Side-chain replacements in a minibinder against a clostridial HPt domain-containing protein

Target, an HPt domain-containing protein from Clostridia, possibly one domain of it: MEKDEKKMDIQKLSEETGCNLQAALGRLNGMEALYGRLLKKFIDDSTFQELKEAVKAEDLKAIETKAHTLKGTAANLGLDILSEKSHEIVCAVREGRPEETKALFAECEARYERILAALRRME

Starting binder, 90 residues: SEEGRPRRAAQFLVEDLKTADEVIEFLDILKNLVRRKGSPNRKKFNKDANKIKKAAKNGLSVKKLHDKVIELMVKYGEDLRSLIDFALPQ

Predicted structure:
């Protein structure tokens, strides 16, 4: 790519992530610099990796805690599909269906990896 | 508690600010957020934020600047609610 854009292209990023990032930017009063900073912190955030490790270890308390954190962080950033998938994991643990957490996590991971790839290209 | 939420969020948001210039830039971002939100506390917020910017320009250490920014964000937690919610998911 001869011209990698350093600026945040909200429309392109929304298309690549499948998320309505313009709505999230609107909740931050259109402050692109602040939103970009928050997205960069999300790229470096360890919560997803901690959730992955909790699922592998079958640590239900950690699964619930990390999925709940990821749900809230993703929702605030406008990463609604990721928030929705994280919520499903929380519900599975809370409602006594822990056997579902590995399959739900696999769906969550697919969305997370797509989102991170898109965000990293924006750097 | 509710008072704990703004402090934890502020700590998270300032921890990667390494220089006085980065602190100044972050304070300008906060001033713009408060302005764009139309906060009734905008003038008071700006006065308090500008005191911290002056301390940064006068050589106050980054660690002490972090403490001042954290206290600013705690004091104006309601005006900064959208930012604070990032670090404190429901």
């Amino acid at each position: 790519m001869e011209k990698d854009e350093k600026k945040m292209d909200i429309q392109k990023l929304s298309e690549e992530t499948g998320c309505n990032l313009q709505a999230a930017l609107g909740r931050l009063n259109g402050m692109e610099a602040l939103y970009g900073r928050l997205l960069k912190k999300f790229i470096d955030d360890s919560t997803f990796q901690e959730l992955k490790e909790a699922v592998k270890a079958e640590d239900l308390k950690a699964i619930e805690t990390k999925a709940h954190t990821l749900k809230g962080t993703a929702a605030n950033l406008g990463l609604d599909i990721l928030s929705e998938k994280s919520h499903e994991i929380v519900c599975a643990v809370r409602e006594g269906r822990p056997e579902e957490t590995k399959a739900l996590f696999a769906e969550c991971e697919a969305r997370y990896e797509r989102i991170l790839a898109a965000l990293r290209r924006m750097e | 508690s509710e008072e704990g939420r703004p402090r934890r969020a502020a700590q998270f948001l300032v921890e990667d600010l390494k220089t006085a210039d980065e602190v100044i830039e972050f304070l300008d971002i906060l001033k713009n957020l408060v302005r764009r939100k139309g906060s009734p506390n905008r003038k008071k917020f700006n006065k308090d934020a500008n005191k911290i910017k002056k301390a940064a320009k006068n050589g106050l250490s980054v660690k002490k600047l972090h403490d001042k920014v954290i206290e600013l964000m705690v004091k104006y937690g309601e005006d900064l609610r959208s930012l604070i919610d990032f670090a404190l998911p429901q």

The site on the target is mostly helical. Ala24, Leu28, Ala33, Leu34, Tyr35, Leu38 and Leu77 form a largely nonpolar surface, accompanied by the basic Arg27, Arg37 and Lys41, a loop of Asn29, Gly30 and Met31, and a more polar stretch from Thr69 to Asn76. The starting binder meets the target's Arg37 and Lys41 with helix 1, its loop, Leu34 and Arg37 with helix 2, and several of its leucines with helix 4. All structures and binding effects here are computed rather than measured, and may be mistaken.

Trial 1. Leu83Tyr + Phe86Met improves the modelled interface, and this variant becomes the current lead. On binder helix 4, Leu83 touches only target Leu34, whereas Tyr83 also reaches Leu28 and Leu38. Phe86 lies against target Leu38 and Leu77; Met86 gives up Leu77 but adds Ala24, Leu28 and Tyr35. Binder Ser82 also gains a hydrogen bond to the backbone of target Arg27. A ring beside a flexible chain probably covers this nonpolar surface better, though neither replacement can be credited alone.

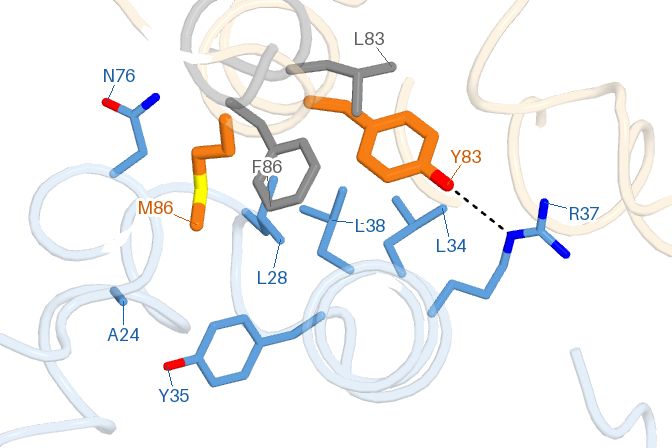
Leu83Tyr + Phe86Met is shown with old side chains in gray, new ones in orange, and target residues including Leu28, Leu34 and Leu38 in blue. Here and below, any dashes link polar atoms that lie close in one sampled model; only those that persist from model to model count as bonds in the text.

Trial 2. With Glu22Asp + Asn32Glu + Tyr83Phe, the modelled interface improves greatly, and all three are carried forward. Binder position 22 has no stable target contact before or after, position 32 stays against target Met31, and Phe83 meets the same three leucines as the tyrosine. Binder Arg36 gains a hydrogen bond to the backbone of target Gly30, while the backbone of binder Leu13 loses one to target Arg37. Removing a hydroxyl from among leucines may help, but the contacts do not explain so large a gain.

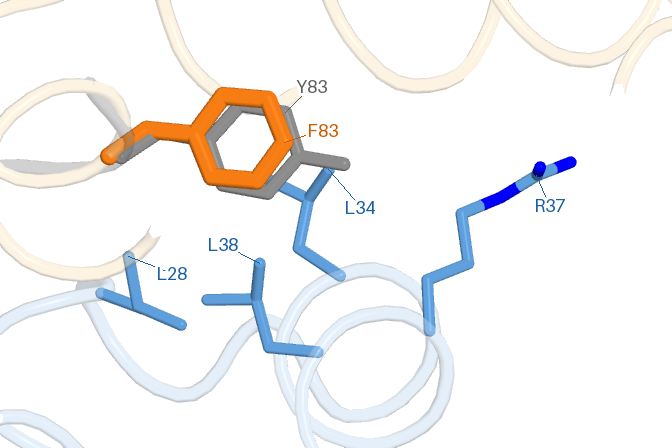
Tyr83Phe is shown beside target Leu28, Leu34, Arg37 and Leu38.

Trial 3. Ile29Arg makes the modelled interface deteriorate sharply. Ile29, on binder helix 2, rests on target Ala33 and Leu34; the arginine instead hydrogen-bonds to target Asn29 and Gly30 and lies against Met31. The binder shifts, and its Phe12 and Asp16 lose their polar links to target Lys41. A long cation may be unwelcome so near target Arg37.

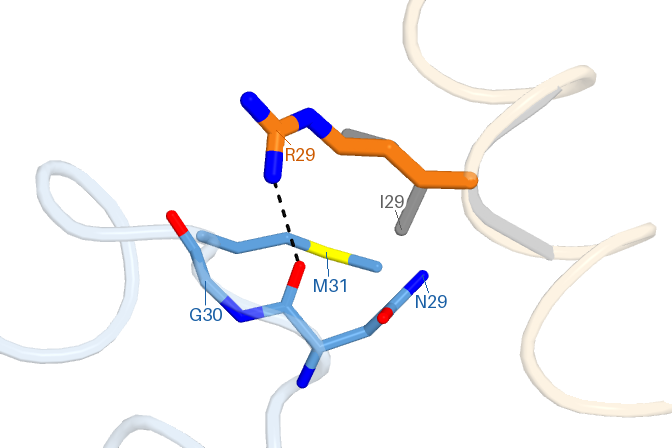
Ile29Arg is shown with target Asn29, Gly30 and Met31, the old binder laid onto the new pose.

Trial 4. Ala87Tyr brings a large deterioration of the modelled interface. Ala87, on binder helix 4, only grazes target Leu38, and with tyrosine the binder cannot be placed reliably. There may be no room for a ring, though no contacts are available to confirm this.

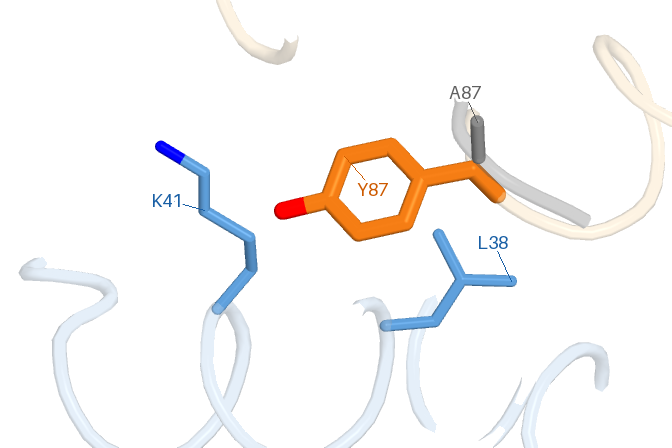
Ala87Tyr is shown near target Leu38 and Lys41.

Trial 5. After Asp16Glu + Ser82Ile, the modelled interface deteriorates markedly. On binder helix 1, Glu16 still touches target Lys41 but lacks the aspartate's salt bridge. Binder Ile82 lies against target Arg27 with no hydroxyl to bond to its backbone, and binder Arg36 loses its bond to target Gly30. New hydrogen bonds to target Asn29 and Thr73 apparently fail to compensate. Either replacement could be responsible.

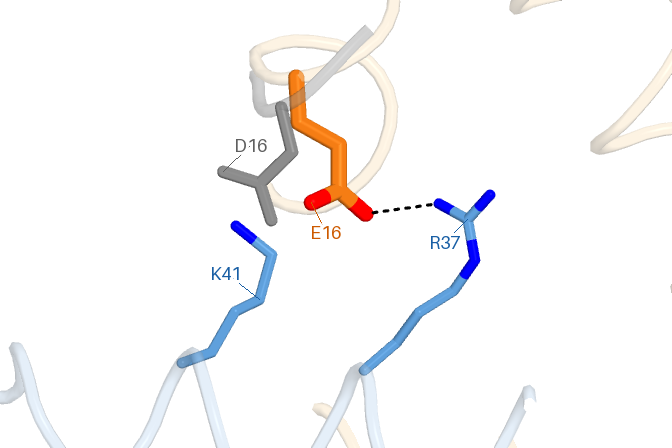
Asp16Glu is shown with target Arg37 and Lys41.

Trial 6. Met86Tyr causes the modelled interface to deteriorate severely. Binder Met86 fits among target Ala24, Leu28, Tyr35 and Leu38, while the tyrosine variant has no dependable binding geometry. The starting binder accommodates phenylalanine here, so the likely difficulty is the hydroxyl, or a rigid ring now sharing space with binder Phe83.

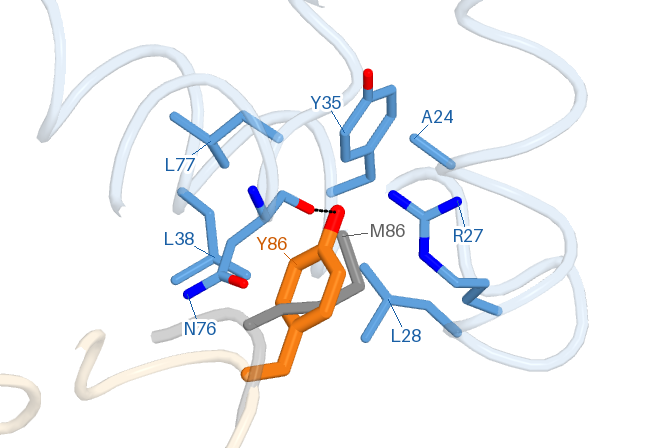
Met86Tyr is shown among target residues including Ala24, Leu28, Tyr35 and Leu38.

Trial 7. With Leu33Ile, the modelled interface deteriorates greatly. Leu33, on binder helix 2, contacts target Met31 and Leu34, and its isomer leaves the binder's placement uncertain. Since size and nonpolar character are preserved, shape is the probable cause: isoleucine branches closer to the backbone and is also somewhat less suited to a helix.

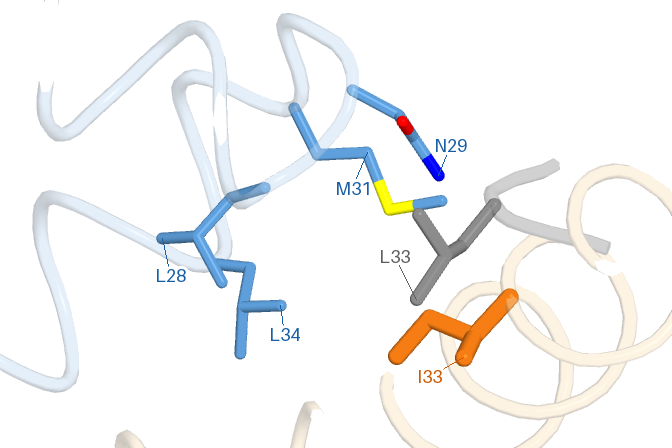
Leu33Ile is shown beside target Leu28, Asn29, Met31 and Leu34.

Trial 8. Glu32Val + Arg36Glu produces a steep deterioration of the modelled interface. In the current lead, both helix 2 residues touch target Met31, and Arg36 hydrogen-bonds to the backbone of target Asn29 and Gly30. The variant has no reliable pose. Glutamate cannot donate hydrogen bonds to backbone carbonyls, a plausible cause, although the valine may contribute.

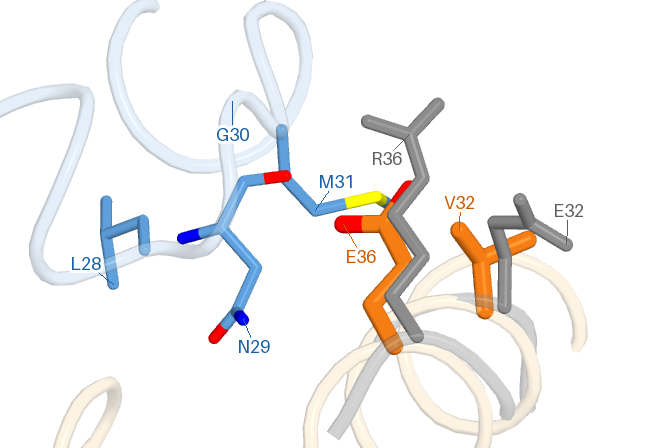
Glu32Val + Arg36Glu is shown with target Leu28 through Met31, the variant laid onto the earlier design's pose.

Trial 9. Under Phe12Met + Arg36Thr + Met86Tyr, the modelled interface deteriorates heavily. The replacements remove the helix 1 ring that rests on target Lys41, the arginine that holds the target loop, and the methionine on the nonpolar surface. No trustworthy arrangement emerges. Met86Tyr does this alone in trial 6, so little can be inferred about the other two.

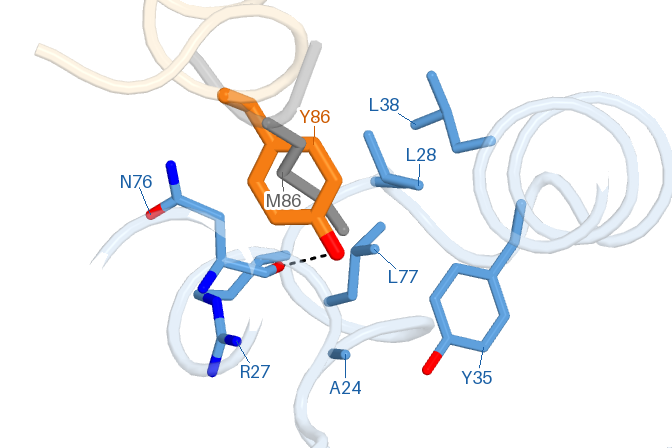
Met86Tyr is shown facing target residues including Leu28, Tyr35, Leu38 and Leu77.

Trial 10. Leu33Ala + Phe83Leu + Met86Ile makes the modelled interface deteriorate substantially. Together, the original binder residues cover target Ala24, Leu28, Met31, Leu34, Tyr35 and Leu38; the variant cannot be positioned with confidence. Each new side chain is nonpolar but has less reach, suggesting that hydrophobicity alone is insufficient. Their separate effects are unknown.

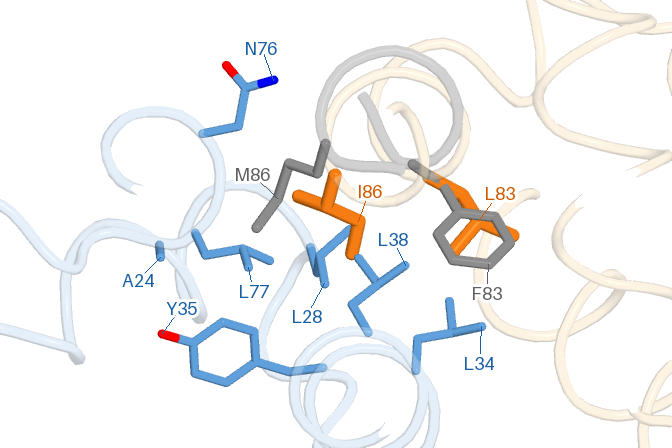
Phe83Leu + Met86Ile is shown with target residues including Leu28, Leu34 and Leu38, the variant laid onto the earlier design's pose.

Trial 11. With Phe26Glu, the modelled interface deteriorates. On binder helix 2, a ring lying against target Arg37 gives way to a salt bridge with the same residue. Binder Met86 gains contact with target Arg27, but binder Leu33 leaves target Leu34 and binder Arg36 loses its bond to target Gly30. The charge pair seems worth less than the ring and the packing it supports.

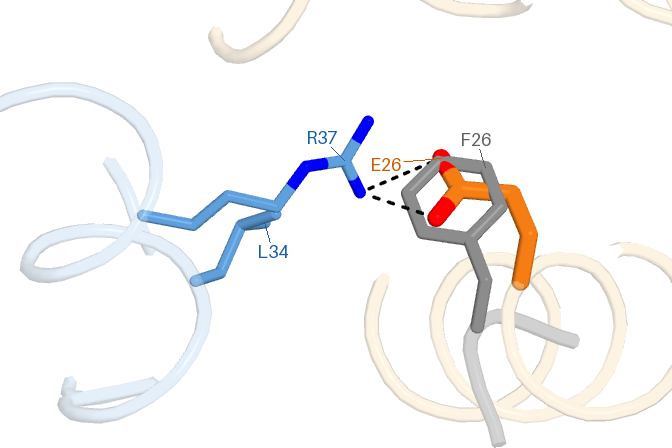
Phe26Glu is shown next to target Leu34 and Arg37.

Trial 12. Asp16Asn + Phe26Ile + Glu32Arg leads to a large deterioration of the modelled interface. The binder adopts a different pose. Its residue 16 trades the salt bridge with target Lys41 for contact with Leu34 and a hydrogen bond to Arg37. Binder Ile26 only brushes target Met31 and Leu34, and binder Arg32 bonds to target Arg27 and Asn29. Losing two acids while adding a base probably suits this basic site poorly, but no single cause is isolated.

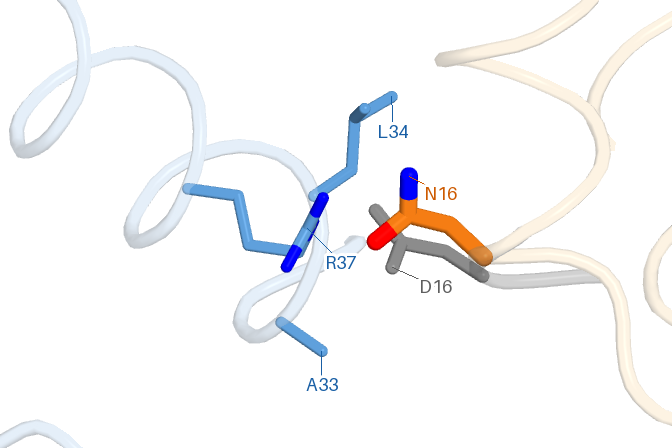
Asp16Asn is shown with target Ala33, Leu34 and Arg37, the old binder laid onto the new pose.

Trial 13. Following Glu32Met + Arg36Met, the modelled interface deteriorates sharply. In a different pose, both positions leave the target loop: binder Met32 meets target Leu38, Asn76 and Leu77, and binder Met36 meets target Lys41 and Phe42. Methionine cannot reproduce the arginine's hydrogen bonds, which may help set the binder's orientation.

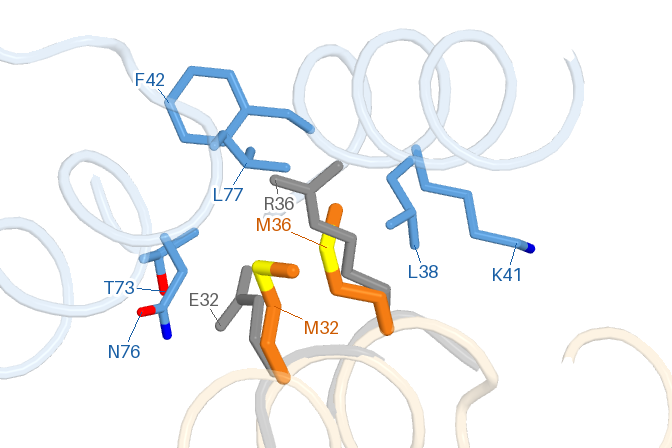
Glu32Met + Arg36Met is shown with target residues including Leu38, Lys41, Phe42 and Leu77, the old binder laid onto the new pose.

Trial 14. Leu17Arg makes the modelled interface deteriorate greatly. Leu17, in a binder loop, has only marginal contact with target Arg37, but arginine puts a second positive charge close to it. Repulsion could explain the wider losses: binder Phe26 leaves target Arg37, and binder Arg36 and Ser82 lose their bonds to target Gly30 and Arg27, respectively.

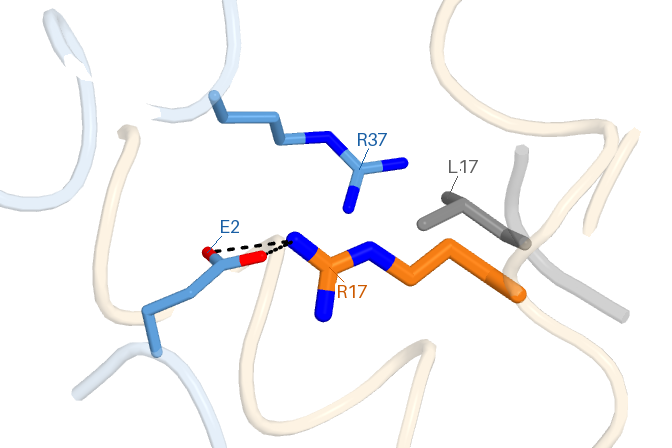
Leu17Arg is shown with target Glu2 and Arg37.

Trial 15. Phe12Tyr leaves the modelled interface essentially unchanged, and the current lead stands. Either ring on binder helix 1 rests against target Lys41, and the backbone hydrogen bond to that lysine persists. The added hydroxyl appears to be tolerated without contributing.

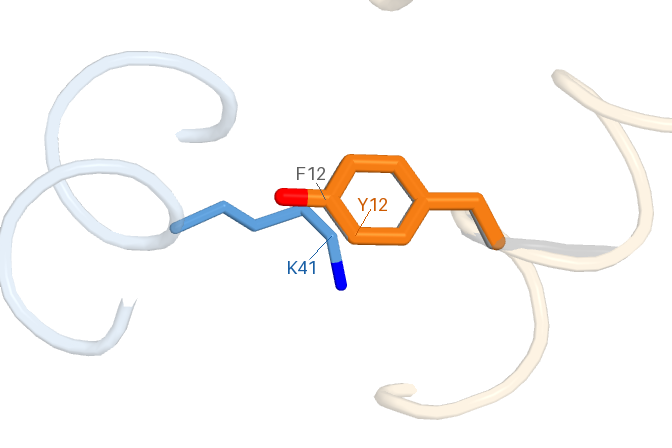
Phe12Tyr is shown beside target Lys41.

Trial 16. With Arg36Asp, the modelled interface deteriorates severely. The short binder aspartate scarcely reaches target Asn29, losing the bonds to the loop backbone and the contact with target Met31. The pose shifts, and binder Phe26, Leu33 and Ser82 each lose an interaction too. This single replacement supports the inference that arginine's length and hydrogen-bond donors anchor helix 2.

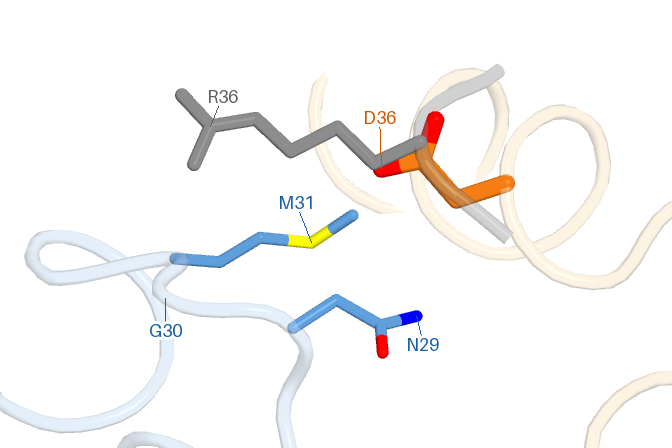
Arg36Asp is shown with target Asn29, Gly30 and Met31.

Trial 17. Ile29Glu improves the modelled interface greatly and joins the current lead. Binder Glu29 keeps the isoleucine's contacts with target Ala33 and Leu34 and adds a salt bridge to target Arg37. Binder Phe26 and Leu30 also settle against target Leu34. Its methylene groups probably preserve the packing while its carboxylate reaches the arginine, so, unlike in trial 11, the charge pair costs no ring.

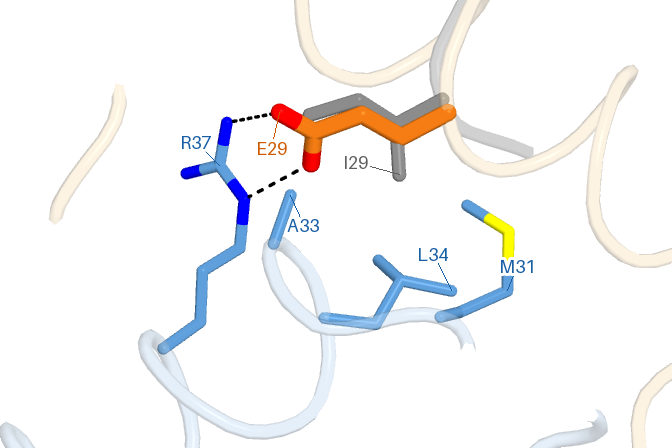
Ile29Glu is shown among target Met31, Ala33, Leu34 and Arg37.

Trial 18. Phe26Gln + Met86Thr brings a marked deterioration of the modelled interface. Binder Gln26 only skims target Leu34 and Arg37, both covered by the phenylalanine. Binder Thr86 retains target Leu28 and Leu38 but misses Ala24 and Tyr35, and binder Glu29 and Leu30 lose some packing. Both smaller, more polar side chains plausibly share in the loss.

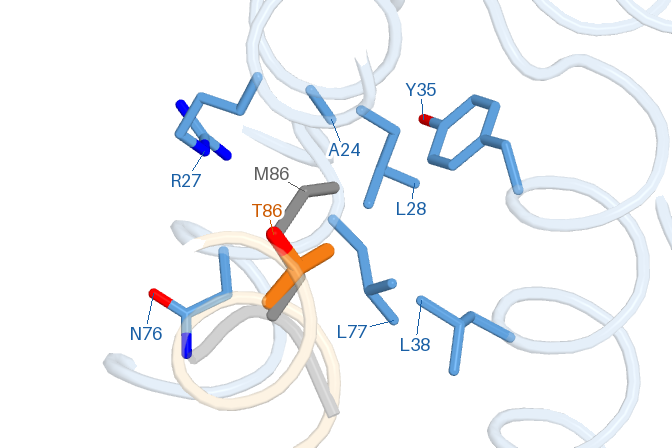
Met86Thr is shown among target residues including Ala24, Leu28, Tyr35 and Leu38.

The best design overall is that of trial 17, which differs from the start by Glu22Asp + Ile29Glu + Asn32Glu + Leu83Phe + Phe86Met. Its modelled interface is greatly improved over the starting one and is predicted with confidence.

Final binder: SEEGRPRRAAQFLVEDLKTADDVIEFLDELKELVRRKGSPNRKKFNKDANKIKKAAKNGLSVKKLHDKVIELMVKYGEDLRSFIDMALPQ

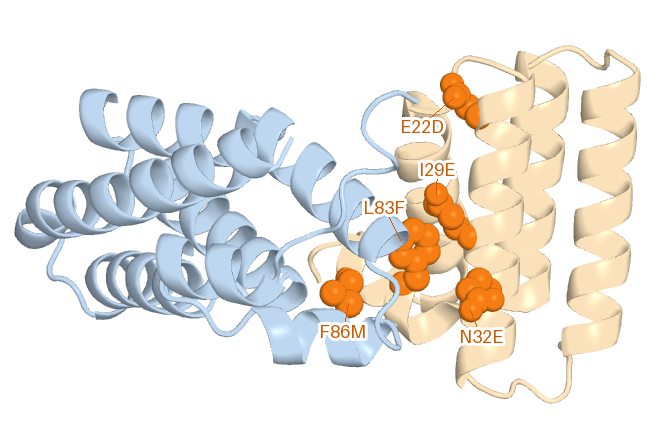
The whole final complex is shown with the target in pale blue, the binder in pale orange, and side chains that differ from the start as orange spheres.

The predictions favor closely fitted nonpolar side chains over target Leu28, Leu34 and Leu38: a ring at binder position 83, with phenylalanine in the best design, a flexible methionine at 86 and leucine at 33. Target Arg37 is best met by binder Phe26 and Glu29 together, and the target loop by the long hydrogen-bond donor Arg36. Target Lys41 accepts phenylalanine or tyrosine at binder position 12. Binder Asp16 and Ser82 make polar links that seem worth keeping, although they are changed only in combinations.

The predictions disfavor arginine at binder positions 17 and 29, tyrosine at 86 and 87, isoleucine at 33, and acids at 26 and 36. Negative charge appears to suit this basic site where it reaches a partner while preserving the existing packing and hydrogen bonds.